The target is a THIF-type NAD/FAD binding fold domain-containing protein from Acidithiobacillus.

Target sequence: MIMFHCKLPMNNRIKVAIVGAGGNGAQMAAGIAQISVAMQARGGLPLHVTIYDDDRVSTANVGRQLFSPADVGRYKSDVIAERTNWFYSMDWVSEPVRINQKEGRYSYTDFFRSDIVISAVDTAKSRLDIEQSFTDDRYKSLPTYILDVGNRTRTGQVVLGAIFRNKYQLPTLSLLYPEITDDDFQEQDQGPSCSLAEALQKQDLFVNRDVTTSALHILWDMISKRSIEYHGAFINLETMRRTPLKIDRATWLRMNPDIEQYLTED

Starting nanobody, numbered sequentially along the chain: QGQLVESGGGLVQPGGSLRLSCADAGDDLSGYIMAWYRQAPGKERELVARIYRGGRTRYADFVKGRFTISRDNAKSTLYLQMNSLKPEDTAMYYCARREPLAMEYDYWGQGTRVTVSA

All structures and binding effects described here were computed, not measured.

## Variant 1: E99Q

The predicted grip of the E99Q variant neither tightened nor loosened. In CDR3, Glu99 only grazed target Arg152, and glutamine similarly brushed target Thr155, so little seemed to be at stake here. The starting sequence remained the working design.

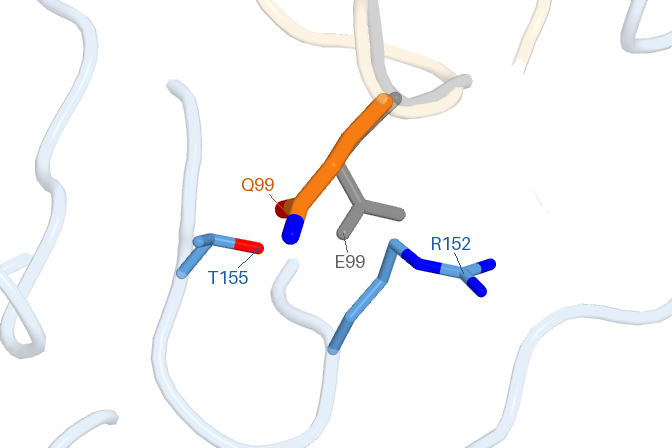
E99Q, with the old side chain in gray, the new one in orange, and target Arg152 and Thr155 in blue. Each close-up shows one of several predicted models, with close polar atoms joined by dashes; a bond that most other predictions lack is treated as absent in the text.

## Variant 2: G54R

With G54R, the nanobody was predicted to bind better. Gly54 in CDR2 had scarcely reached the target, whereas arginine lay against target Asp183 and hydrogen-bonded to it. Binder Arg53 also engaged target Asp183 and Phe185, although binder Arg56 let go of target Pro178 and Thr181. A long, positive side chain plausibly suited this acidic stretch. G54R was carried forward.

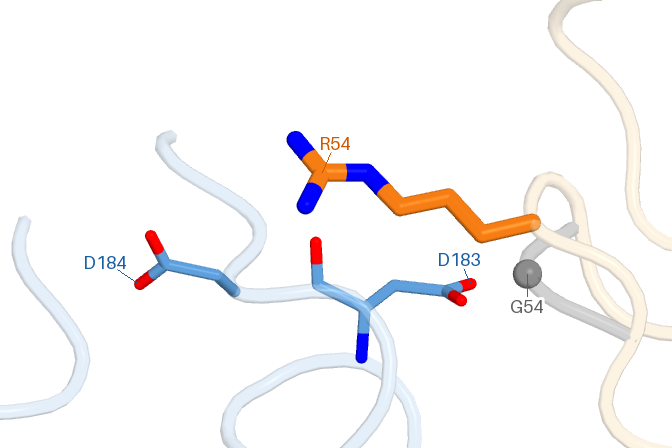
G54R beside target Asp183 and Asp184.

## Variant 3: R50V+R54N

R50V+R54N left predicted binding about where it was. In CDR2, Val50 lost arginine's hydrogen bond to the backbone of target Met255, while Asn54 bonded to target Asp182 instead of Asp183. New contacts from framework Tyr37 and Leu47 to target Arg254 may have offset the losses. Neither substitution was kept.

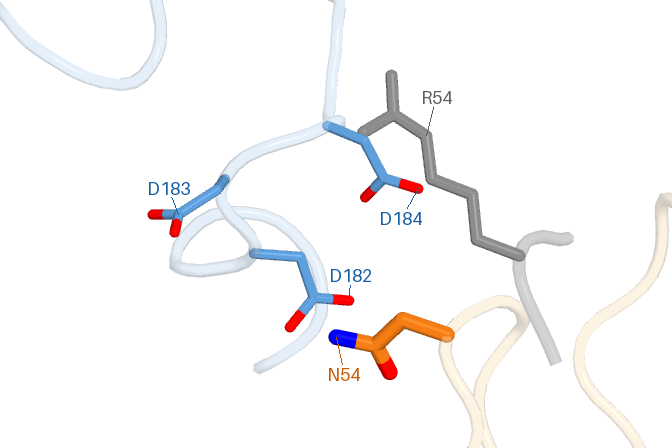
R54N beside target Asp182, Asp183 and Asp184.

## Variant 4: I33R

In the model, I33R greatly weakened the interface. Ile33 in CDR1 had rested against target Glu179. Arginine formed a salt bridge there, but the backbone of binder Leu101 lost its hydrogen bond to that same glutamate. The longer side chain probably gained its charge pair by disturbing a more valuable arrangement.

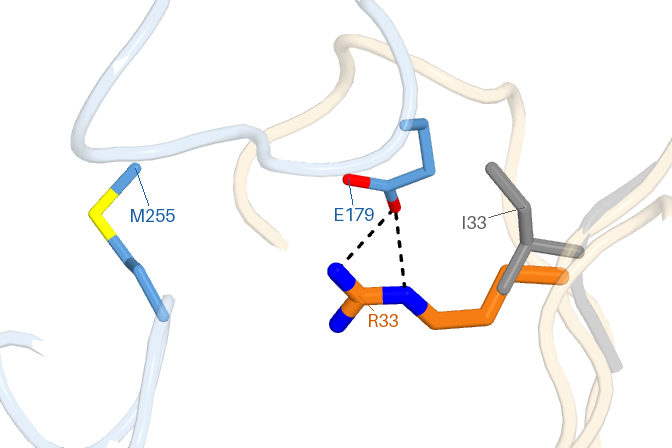
I33R with target Glu179 and Met255.

## Variant 5: I33Y+A102M

Next to the working design, I33Y+A102M was predicted to bind far worse. Binder Ile33 had contacted target Glu179, and the backbone of Ala102 in CDR3 had bonded to target Tyr177. The variant could not be placed reliably. Crowding is a reasonable guess, but either substitution could have been responsible.

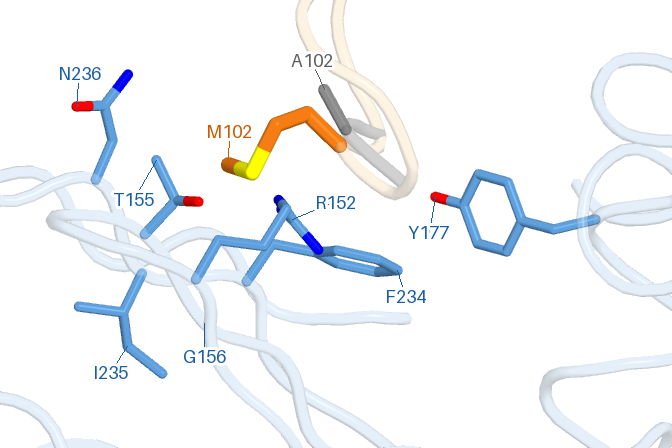
A102M amid target residues including Thr155, Tyr177 and Phe234.

## Variant 6: L101G

For L101G, binding was expected to fall sharply. Leu101 in CDR3 had nestled among target Gln157, Tyr177, Glu179, Ile180, Phe185 and Glu187. No dependable complex emerged with glycine, which presumably left this partly hydrophobic pocket empty and made the loop more flexible.

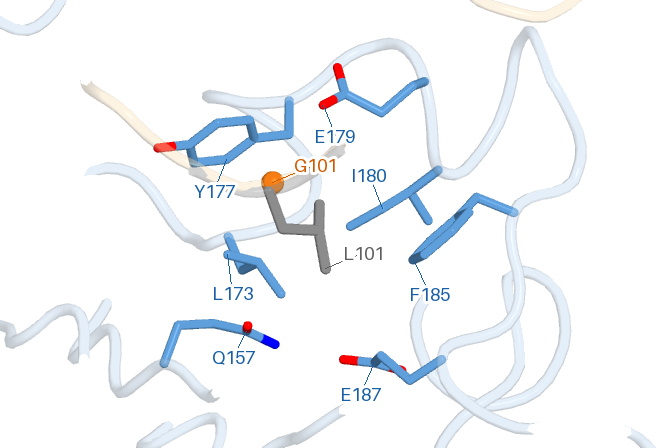
L101G laid onto the earlier design's pose, near target Tyr177, Ile180 and Phe185.

## Variant 7: L101P

The modelled grip of the L101P variant loosened severely. Its position on the target was also uncertain. Proline lacks both leucine's reach and a backbone NH, so it probably could neither fill the pocket nor preserve the hydrogen bond to target Glu179.

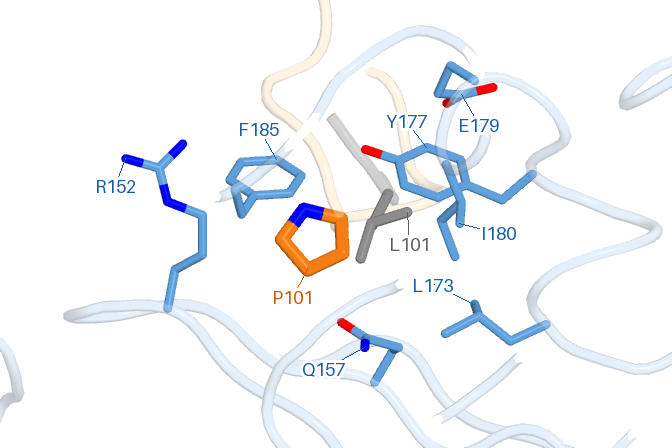
L101P among target residues including Tyr177, Glu179 and Phe185.

## Variant 8: R50E+M103Y

With R50E+M103Y, the nanobody was expected to bind better. Like methionine, Tyr103 in CDR3 lay against target Phe234 and Thr243, but it exchanged target Leu245 for Met255 and added a backbone hydrogen bond to target Arg254. Binder Glu50 made no lasting contact, giving up arginine's bond to target Met255. The aromatic ring may have fitted this largely nonpolar patch better, though neither substitution was tested alone. Both entered the working design.

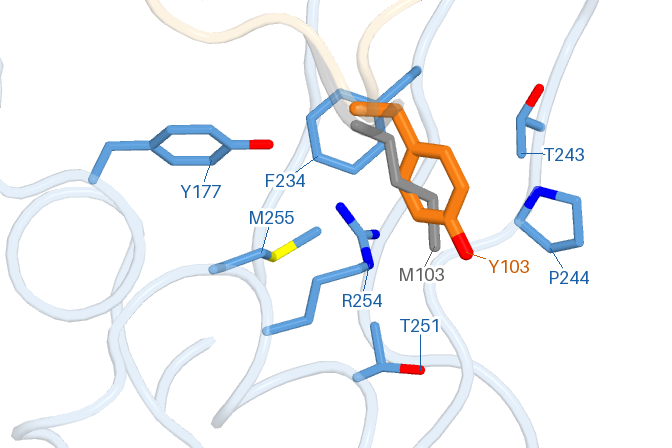
M103Y near target Phe234, Thr243, Arg254 and Met255.

## Variant 9: I33Y+L101W

I33Y+L101W pushed predicted binding steeply downward. Binder Ile33 and Leu101 had both touched target Glu179, and their replacements gave no trustworthy structure. The large rings may have overfilled this region, but their separate effects remained unknown.

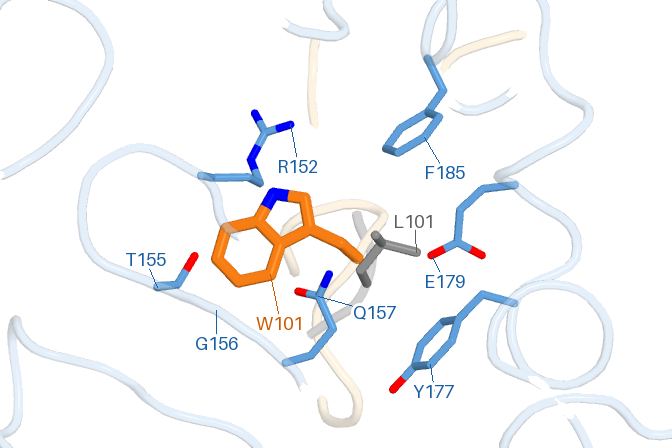
L101W laid onto the earlier design's pose, near target Gln157, Tyr177 and Phe185.

## Variant 10: R53H

According to the model, R53H weakened the interface. Arg53 in CDR2 had been sitting near the like charge of target Arg152. Histidine relieved that and settled against target Phe185. Both changes look favorable, so the contacts did not explain the loss.

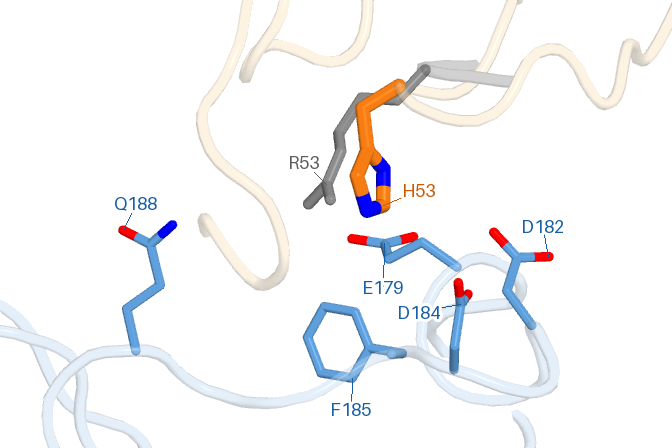
R53H near target Asp182, Asp184 and Phe185.

## Variant 11: R53L+Y103E

Compared with the working design, R53L+Y103E was predicted to bind worse. Binder Leu53 engaged target Asp183, and binder Arg58 gained salt bridges. Binder Glu103 still touched target Phe234 and Thr243 but lost Arg254 and Met255. A carboxylate probably suited that patch poorly, although removing binder Arg53 may also have contributed.

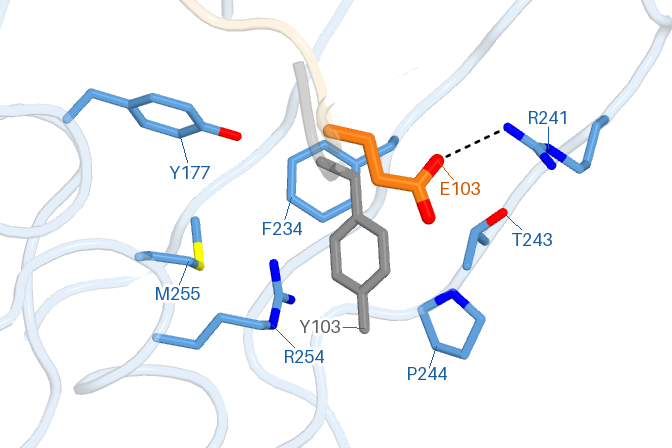
Y103E near target Phe234, Thr243, Arg254 and Met255.

## Variant 12: P100V+Y103P

For P100V+Y103P, the model expected a large fall in binding. Val100 in CDR3 kept proline's contact with target Phe185 but not Arg152, and binder Pro103 no longer reached target Arg254 or Met255. Target Glu179 also lost its packing with binder Ile33 and its bond to the Leu101 backbone, suggesting that the loop had shifted.

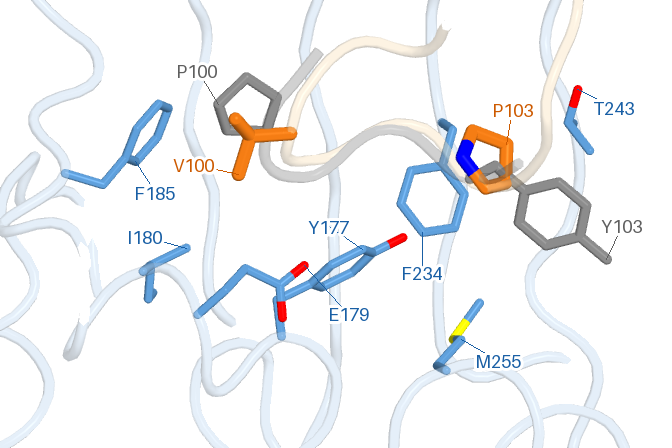
P100V+Y103P with target Phe185, Phe234, Thr243 and neighbors.

## Variant 13: R54K

The computed grip of the R54K variant was essentially unchanged. Lysine leaned on target Asp183 as arginine had, and hydrogen-bonded to its backbone. Either long, basic side chain apparently served, and the working design kept arginine.

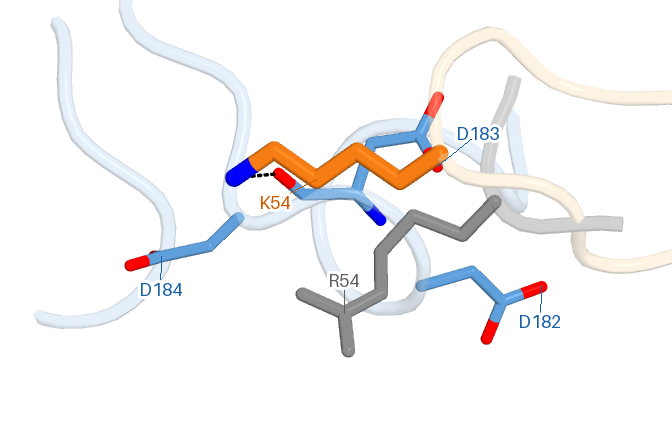
R54K beside target Asp182, Asp183 and Asp184.

## Variant 14: E50R+R58Y

With E50R+R58Y, the nanobody was predicted to bind better. Restored binder Arg50 hydrogen-bonded to the backbone of target Arg254 and Met255, whose carbonyls can accept bonds that a charged glutamate cannot donate. Tyr58 in CDR2 kept arginine's contact with target Pro257, and aromatic rings often stack well on proline. Either substitution could explain the gain, and both were carried forward.

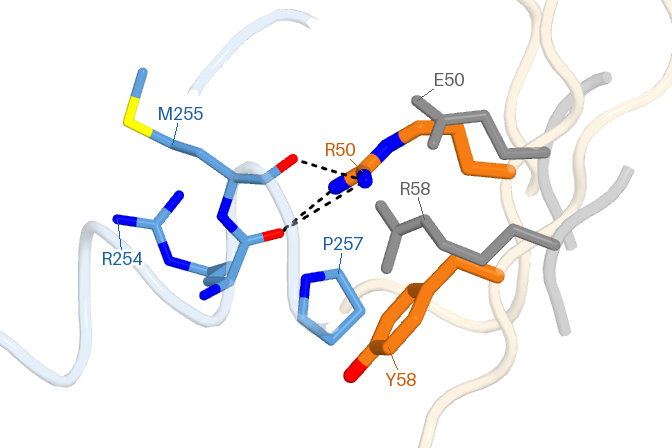
E50R+R58Y with target Arg254, Met255 and Pro257.

## Variant 15: Y58W+R98Y

In the model, Y58W+R98Y weakened the interface drastically. Binder Tyr58 had rested on target Pro257, while Arg98 in CDR3 had lain against target Tyr177 and formed a salt bridge with Glu179. No reliable complex was obtained. Losing that bridge is a plausible cause, but so is the bulk of tryptophan.

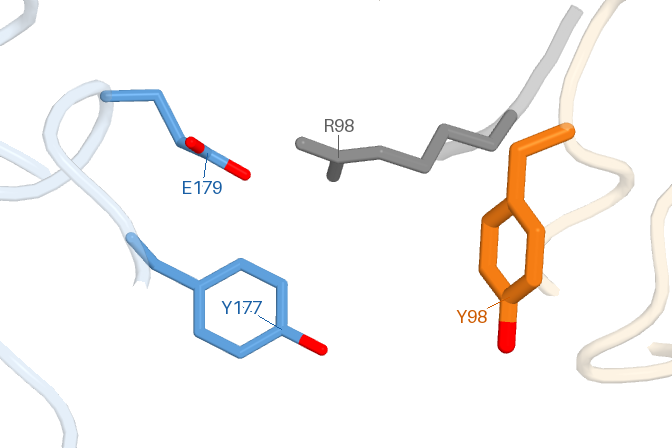
R98Y laid onto the earlier design's pose, with target Tyr177 and Glu179.

## Variant 16: P100V+L101F

Next to the working design, P100V+L101F was predicted to bind far worse. Binder Val100 still touched target Phe185. Phe101 occupied the leucine pocket and reached target Leu173, but lost both packing and backbone bonding to target Glu179, while CDR2 lost contacts with target Pro178 and Met255. The ring may have unseated the binder, though valine could share the blame.

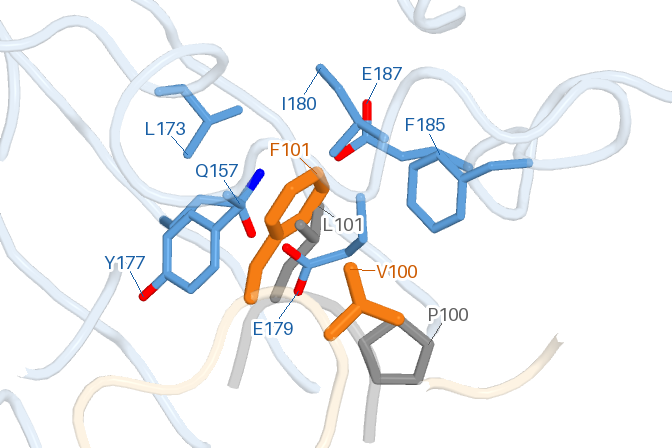
P100V+L101F with target Leu173, Glu179, Phe185 and neighbors.

## The best design and what the target favors

The best design was variant 14, which differed from the start by G54R+R58Y+M103Y and was predicted to bind far better.

Final sequence: QGQLVESGGGLVQPGGSLRLSCADAGDDLSGYIMAWYRQAPGKERELVARIYRRGRTYYADFVKGRFTISRDNAKSTLYLQMNSLKPEDTAMYYCARREPLAYEYDYWGQGTRVTVSA

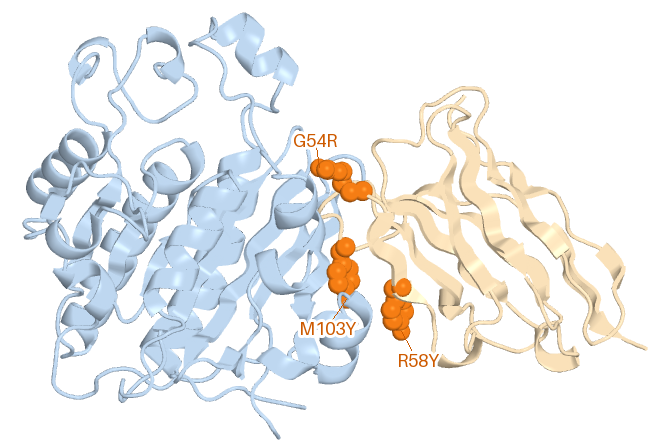
The final complex, with the target in pale blue, the binder in pale orange, and side chains that differ from the start as orange spheres.

The predictions favored a binder built around target Tyr177 and Glu179, with Leu101 filling the adjacent pocket, Arg98 supplying a salt bridge, and compact Ile33 and Ala102 alongside. Toward the acidic stretch at target Asp183, they favored arginine at binder position 53 and arginine or lysine at 54. They also favored binder Tyr103 against target Phe234 and Met255, binder Tyr58 against target Pro257, and binder Arg50 bonding to the target backbone. These last preferences rested on paired substitutions, and Arg50 was not indispensable.

The predictions argued against enlarging binder residue 33, replacing Leu101 with glycine, proline or an aromatic residue, and, on paired evidence only, putting glutamate or proline at 103. Every severely weakened variant whose contacts could be read had lost the hydrogen bond from the Leu101 backbone to target Glu179, which suggests preserving that bond before seeking new contacts.